The target is the FAS1 domain of fasciclin-like arabinogalactan protein 10 from Arabidopsis thaliana.

Target sequence: GVSNITGLLEKAGCKTFANLLVSSGVIKTFESTVEKGLTVFAPSDEAFKARGVPDLTNLTQAEVVSLLEYHALAEYKPKGSLKTNKDAISTLATNGAGKYDLTTSTSGDEVILHTGVGPSRLADTVVDETPVVIFTVDNVL

Starting minibinder: MNALQQHLVDLIEEDKNKEVREAAKDLYRIFYFAVNFKPEKESKRATRAVINSIKSLPVEGAREKADELLKLYQ

All structures and binding effects here are computed predictions, not measurements.

## Gln6Glu

Here's the takeaway for Gln6Glu: predicted binding deteriorates. In the binder's first helix, Gln6 has no lasting contact with the target, and Glu6 only grazes target Arg51, without forming a salt bridge. The binder picks up hydrogen bonds elsewhere, but its Met1 leaves target Arg51 and its Lys25 loses a salt bridge to target Asp55. The starting design remains the parent sequence.

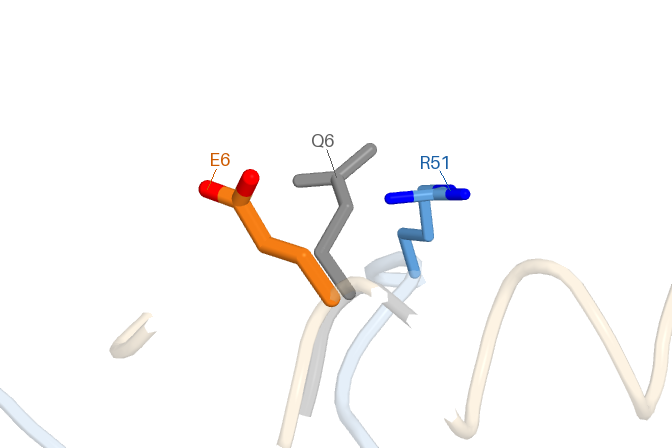
Gln6Glu beside target Arg51, with the old side chain in gray, the new one in orange and target residues in blue. In every panel, a dashed line is a polar contact in that particular model; the text follows the consensus of the predictions, so the two can differ.

## Phe33Ala

Carrying Phe33Ala, the modelled complex appears far less stable than with the parent sequence. Phe33, in the binder's second helix, rests against target Leu59, Glu63 and Leu67. The candidate cannot be placed reliably on the target, presumably because a methyl group cannot cover those leucines as the ring does.

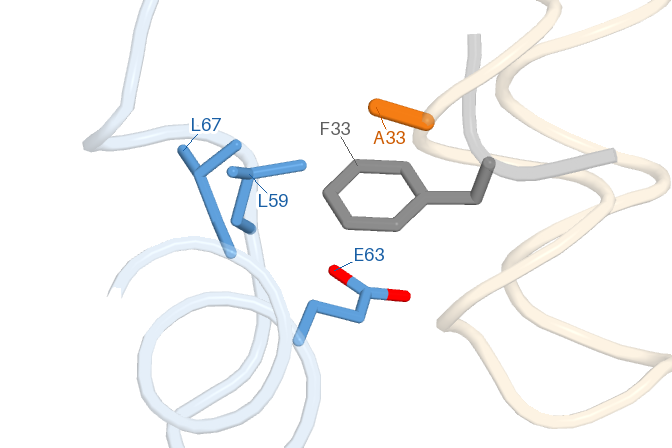
Phe33Ala with target Leu59, Glu63 and Leu67.

## Phe33Tyr/Phe37Tyr

Given Phe33Tyr/Phe37Tyr, the binder is expected to bind far worse. Binder Phe37 sits one turn beyond Phe33 and normally lies against target Ser66, Tyr70 and Ala93. With both tyrosines, no dependable binding arrangement emerges. Burying the added hydroxyls may be costly, but neither change can be blamed individually.

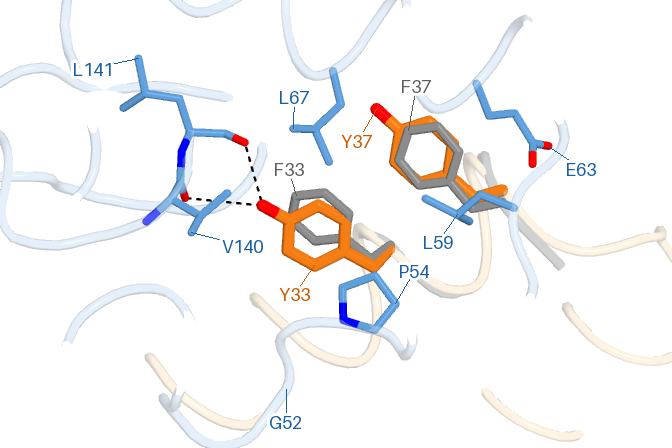
Phe33Tyr/Phe37Tyr, with the old binder overlaid on the new pose, near target residues including Pro54, Leu59, Leu67 and Leu141.

## Asn36Leu

The predicted call on Asn36Leu is that it enhances binding. In the binder's second helix, Asn36 touches target Tyr70 and hydrogen bonds to the backbone of target Gly116. Leucine gives up that bond, keeps Tyr70 and adds target Val117, suggesting that this patch rewards hydrophobic coverage more than the polar link. This candidate becomes the parent sequence.

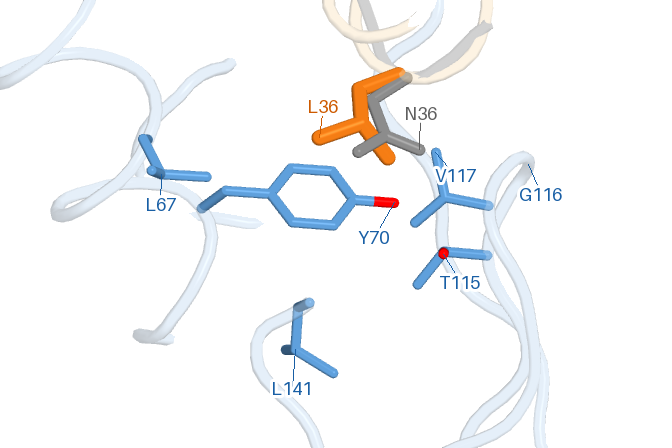
Asn36Leu among target Leu67, Tyr70, Thr115, Gly116, Val117 and Leu141.

## Val35Asn

For Val35Asn, the takeaway is that computed binding deteriorates sharply. Val35, in the binder's second helix, sits against target Gly116, whereas the asparagine candidate has no trustworthy placement. A short polar side chain may sacrifice that packing without reaching a substitute partner.

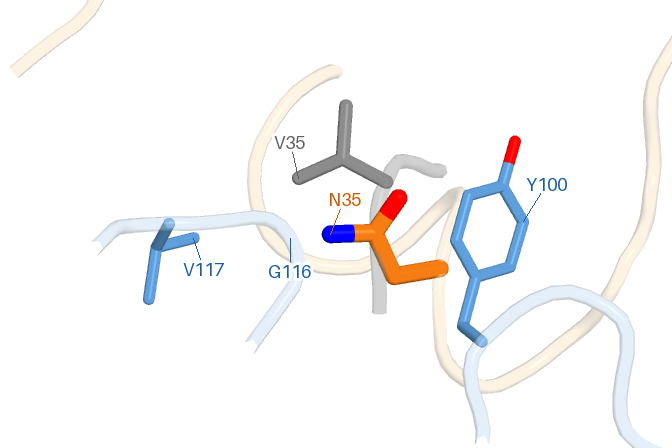
Val35Asn with target Tyr100, Gly116 and Val117.

## Glu14Thr

With Glu14Thr, the predicted complex looks much less stable than with the parent sequence. Neither residue at this first-helix position holds a contact with the target. Binder Met1 loses its packing and Lys25 its salt bridge, while backbone hydrogen bonds appear at target Lys99 and Tyr100. No direct contact explains the drop, though threonine's lower helix preference could contribute.

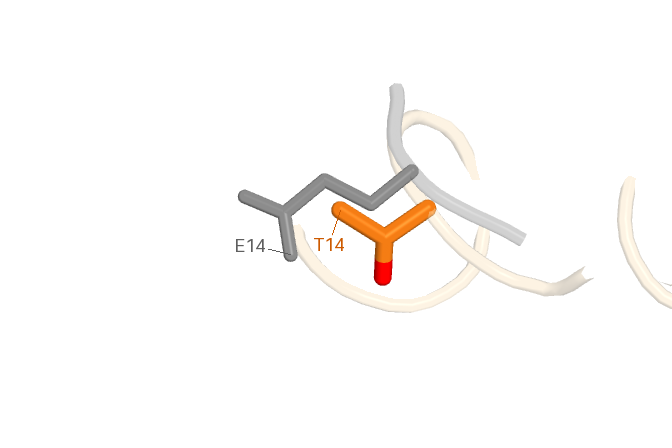
Glu14Thr, with no target residue near enough to draw.

## Leu36Ile

If the binder is given Leu36Ile, it is predicted to bind far worse. Binder Leu36 contacts target Tyr70 and Val117; isoleucine keeps Tyr70 but trades Val117 for target Tyr100. The side chains are equal in size and similarly greasy, so shape is the likely issue: isoleucine branches closer to the backbone. Leucine stays.

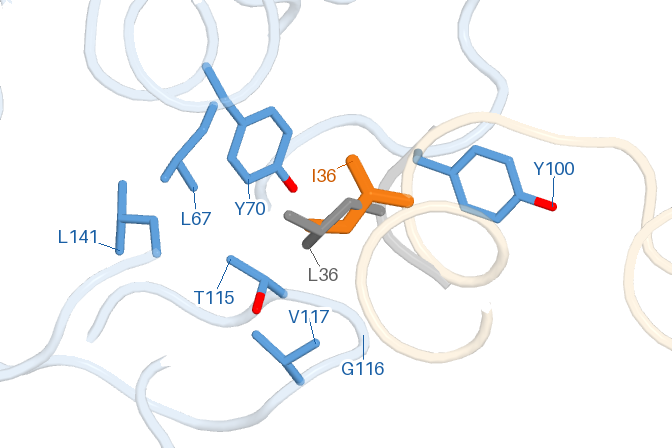
Leu36Ile among target residues including Tyr70, Tyr100, Val117 and Leu141.

## Phe31Trp/Ala49Lys

On Phe31Trp/Ala49Lys, the predicted call is slightly enhanced binding. Phe31, in the binder's second helix, has no persistent target contact, but the larger tryptophan reaches target Val117. Binder position 49, in the third helix, stays off the interface either way, and binder Met1 slips off target Gly52. The tryptophan's packing is a plausible explanation, although neither change is tested alone. Both enter the parent sequence.

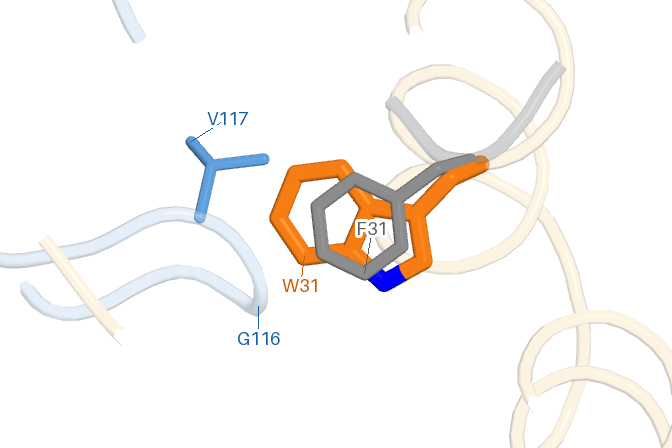
Phe31Trp beside target Gly116 and Val117.

## Val35Gln

The takeaway for Val35Gln is that modelled binding improves slightly. Binder Gln35 keeps valine's contact with target Gly116 and extends to target Val117. Since asparagine carries the same amide and fares badly, reach probably matters more than polarity, with glutamine's extra methylene letting it lie along the loop. This change is carried forward.

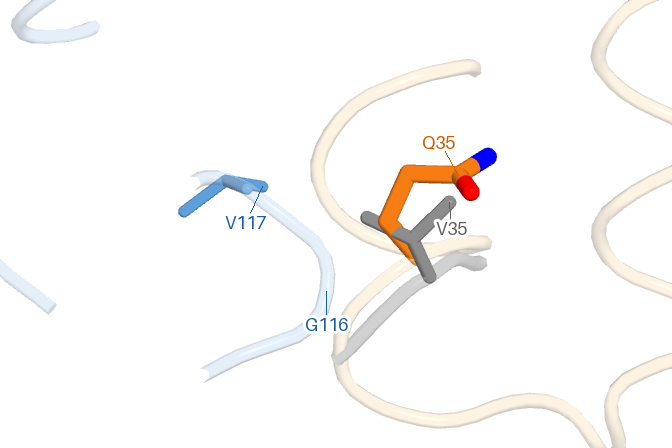
Val35Gln beside target Gly116 and Val117.

## Glu13Gln

Carrying Glu13Gln, the computed complex appears less stable than with the parent sequence. Glu13, in the binder's first helix, forms a salt bridge with target Arg51. Glutamine still touches and hydrogen bonds to that arginine, so the missing negative charge is the likely cost. New backbone hydrogen bonds to target Tyr100 apparently do not compensate.

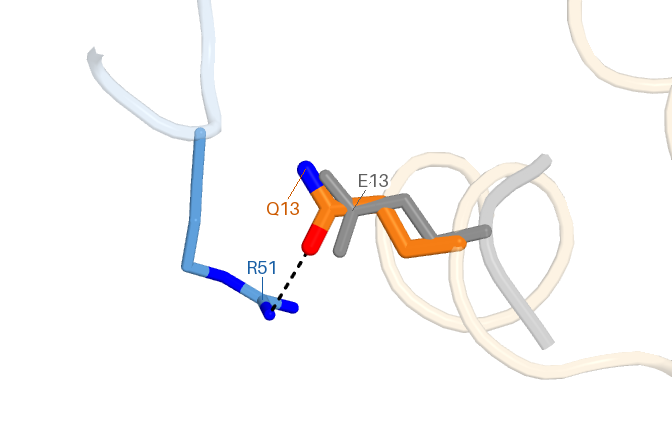
Glu13Gln next to target Arg51.

## Gln35Val/Leu36Ile

Give the binder Gln35Val/Leu36Ile and it is expected to bind worse. Back as valine, binder position 35 touches target Gly116 but no longer Val117. Binder Ile36 retains target Tyr70 and Val117 and adds a backbone hydrogen bond to target Lys99. However, it loses target Leu141, which Leu36 reaches in the current parent sequence, and binder Tyr32 stops packing there too. The result agrees with the earlier single changes, though each one's share here is unknown.

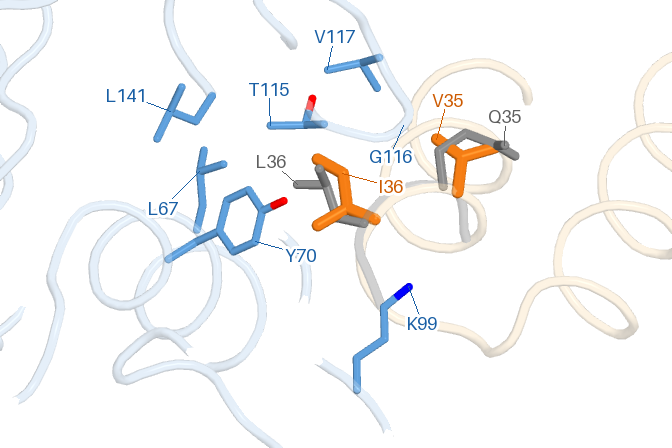
Gln35Val/Leu36Ile with target residues including Tyr70, Lys99, Gly116, Val117 and Leu141.

## Pro39Leu

The predicted call on Pro39Leu is that it does essentially nothing to binding. Pro39 lies in a binder loop without a steady target partner, and leucine merely brushes target Lys99. Gains elsewhere, including a salt bridge from binder Glu42 to that lysine, may offset packing lost by binder Gln35 and Phe37. The parent sequence keeps proline.

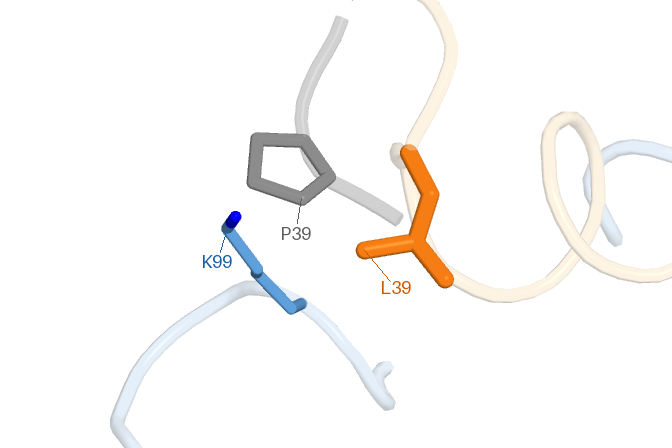
Pro39Leu near target Lys99, with the old binder overlaid on the new pose.

## Phe33Lys

Here's the takeaway for Phe33Lys: predicted binding deteriorates badly. Binder Lys33 still lies against target Leu59 and Glu63, even forming a salt bridge with the latter, but it loses target Leu67. The bridge between binder Lys25 and target Asp55 also disappears. Together with the alanine result, this suggests the site needs nonpolar bulk that a charge pair cannot replace.

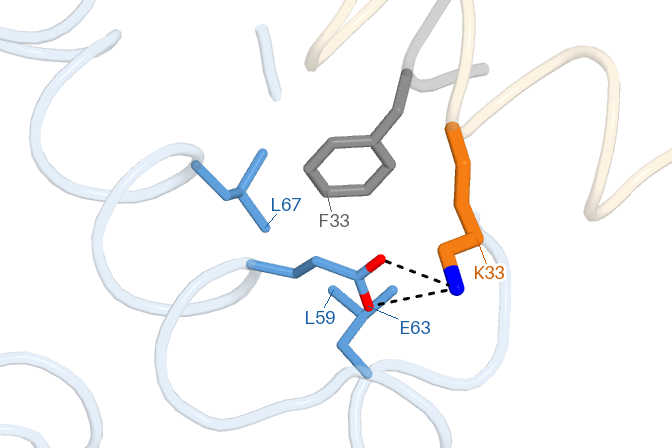
Phe33Lys with target Leu59, Glu63 and Leu67.

## Asp26Ala/Pro39Trp

With Asp26Ala/Pro39Trp, the modelled complex appears far less stable than with the parent sequence. In the binder's second helix, Ala26 loses aspartate's faint contact with target Asn58, while Trp39 in the loop only skims target Asn95, Ala97 and Tyr100. Binder Lys38 gains a salt bridge to target Asp101, but binder Lys25 loses its own, and binder Arg29 stops packing against target Asn58 and Glu63. This looks like a poor trade of helix contacts for peripheral ones, though it cannot be assigned to either change.

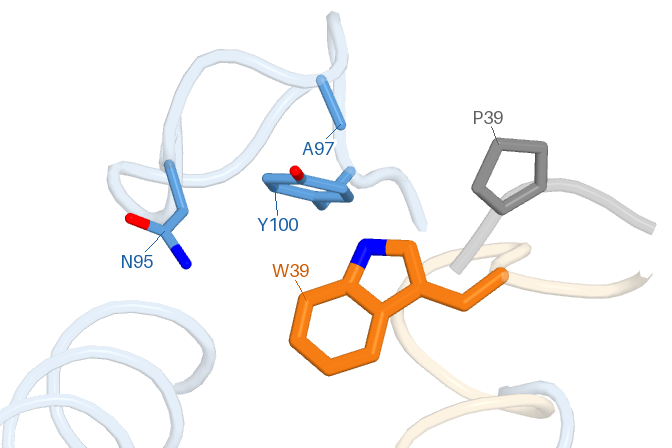
Pro39Trp near target Asn95, Ala97 and Tyr100, with the old binder overlaid on the new pose.

## What this target wants

The best design overall carries Phe31Trp/Val35Gln/Asn36Leu/Ala49Lys. It is predicted to bind far better than the starting design, with a confidently modelled interface.

Final sequence: MNALQQHLVDLIEEDKNKEVREAAKDLYRIWYFAQLFKPEKESKRATRKVINSIKSLPVEGAREKADELLKLYQ

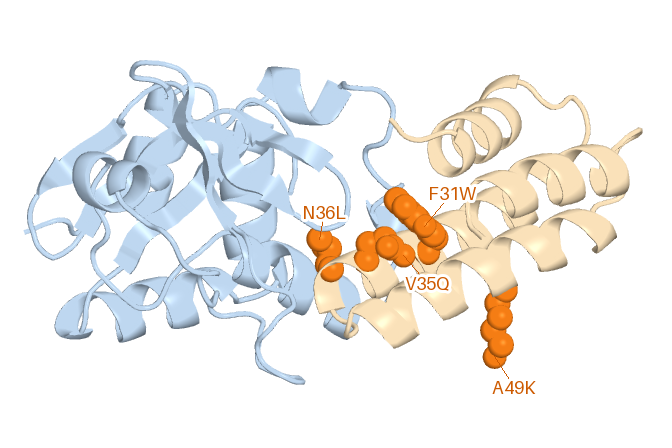
The whole final complex, with the target in pale blue, the binder in pale orange and side chains that differ from the start as orange spheres.

The predictions favor a largely aromatic and hydrophobic face on the binder's second helix. Binder Phe33 covers target Leu59 and Leu67, Phe37 meets target Tyr70, and Leu36 spans target Tyr70, Val117 and Leu141. Long side chains that reach target Val117 also seem welcome: glutamine at binder position 35 and, less certainly, tryptophan at 31. Binder Tyr28 and Tyr32, never varied, add packing against target Pro54 and hydrogen bonds to the target's backbone.

Around that face, the predictions favor complementary charges. Binder Asp10 and Glu13 pair with target Arg51, Lys25 with target Asp55, and Arg29 with target Glu63, although only Glu13 is tested directly.

On the binder, they argue against a small or charged residue at 33, tyrosines at 33 and 37 together, asparagine at 35, isoleucine at 36, neutralizing 13, glutamate at 6, threonine at 14 and the Asp26Ala/Pro39Trp pair. Extra contacts around target Lys99 and Tyr100 come with no predicted gain in these candidates, so preserving the second helix's fit looks like the better priority.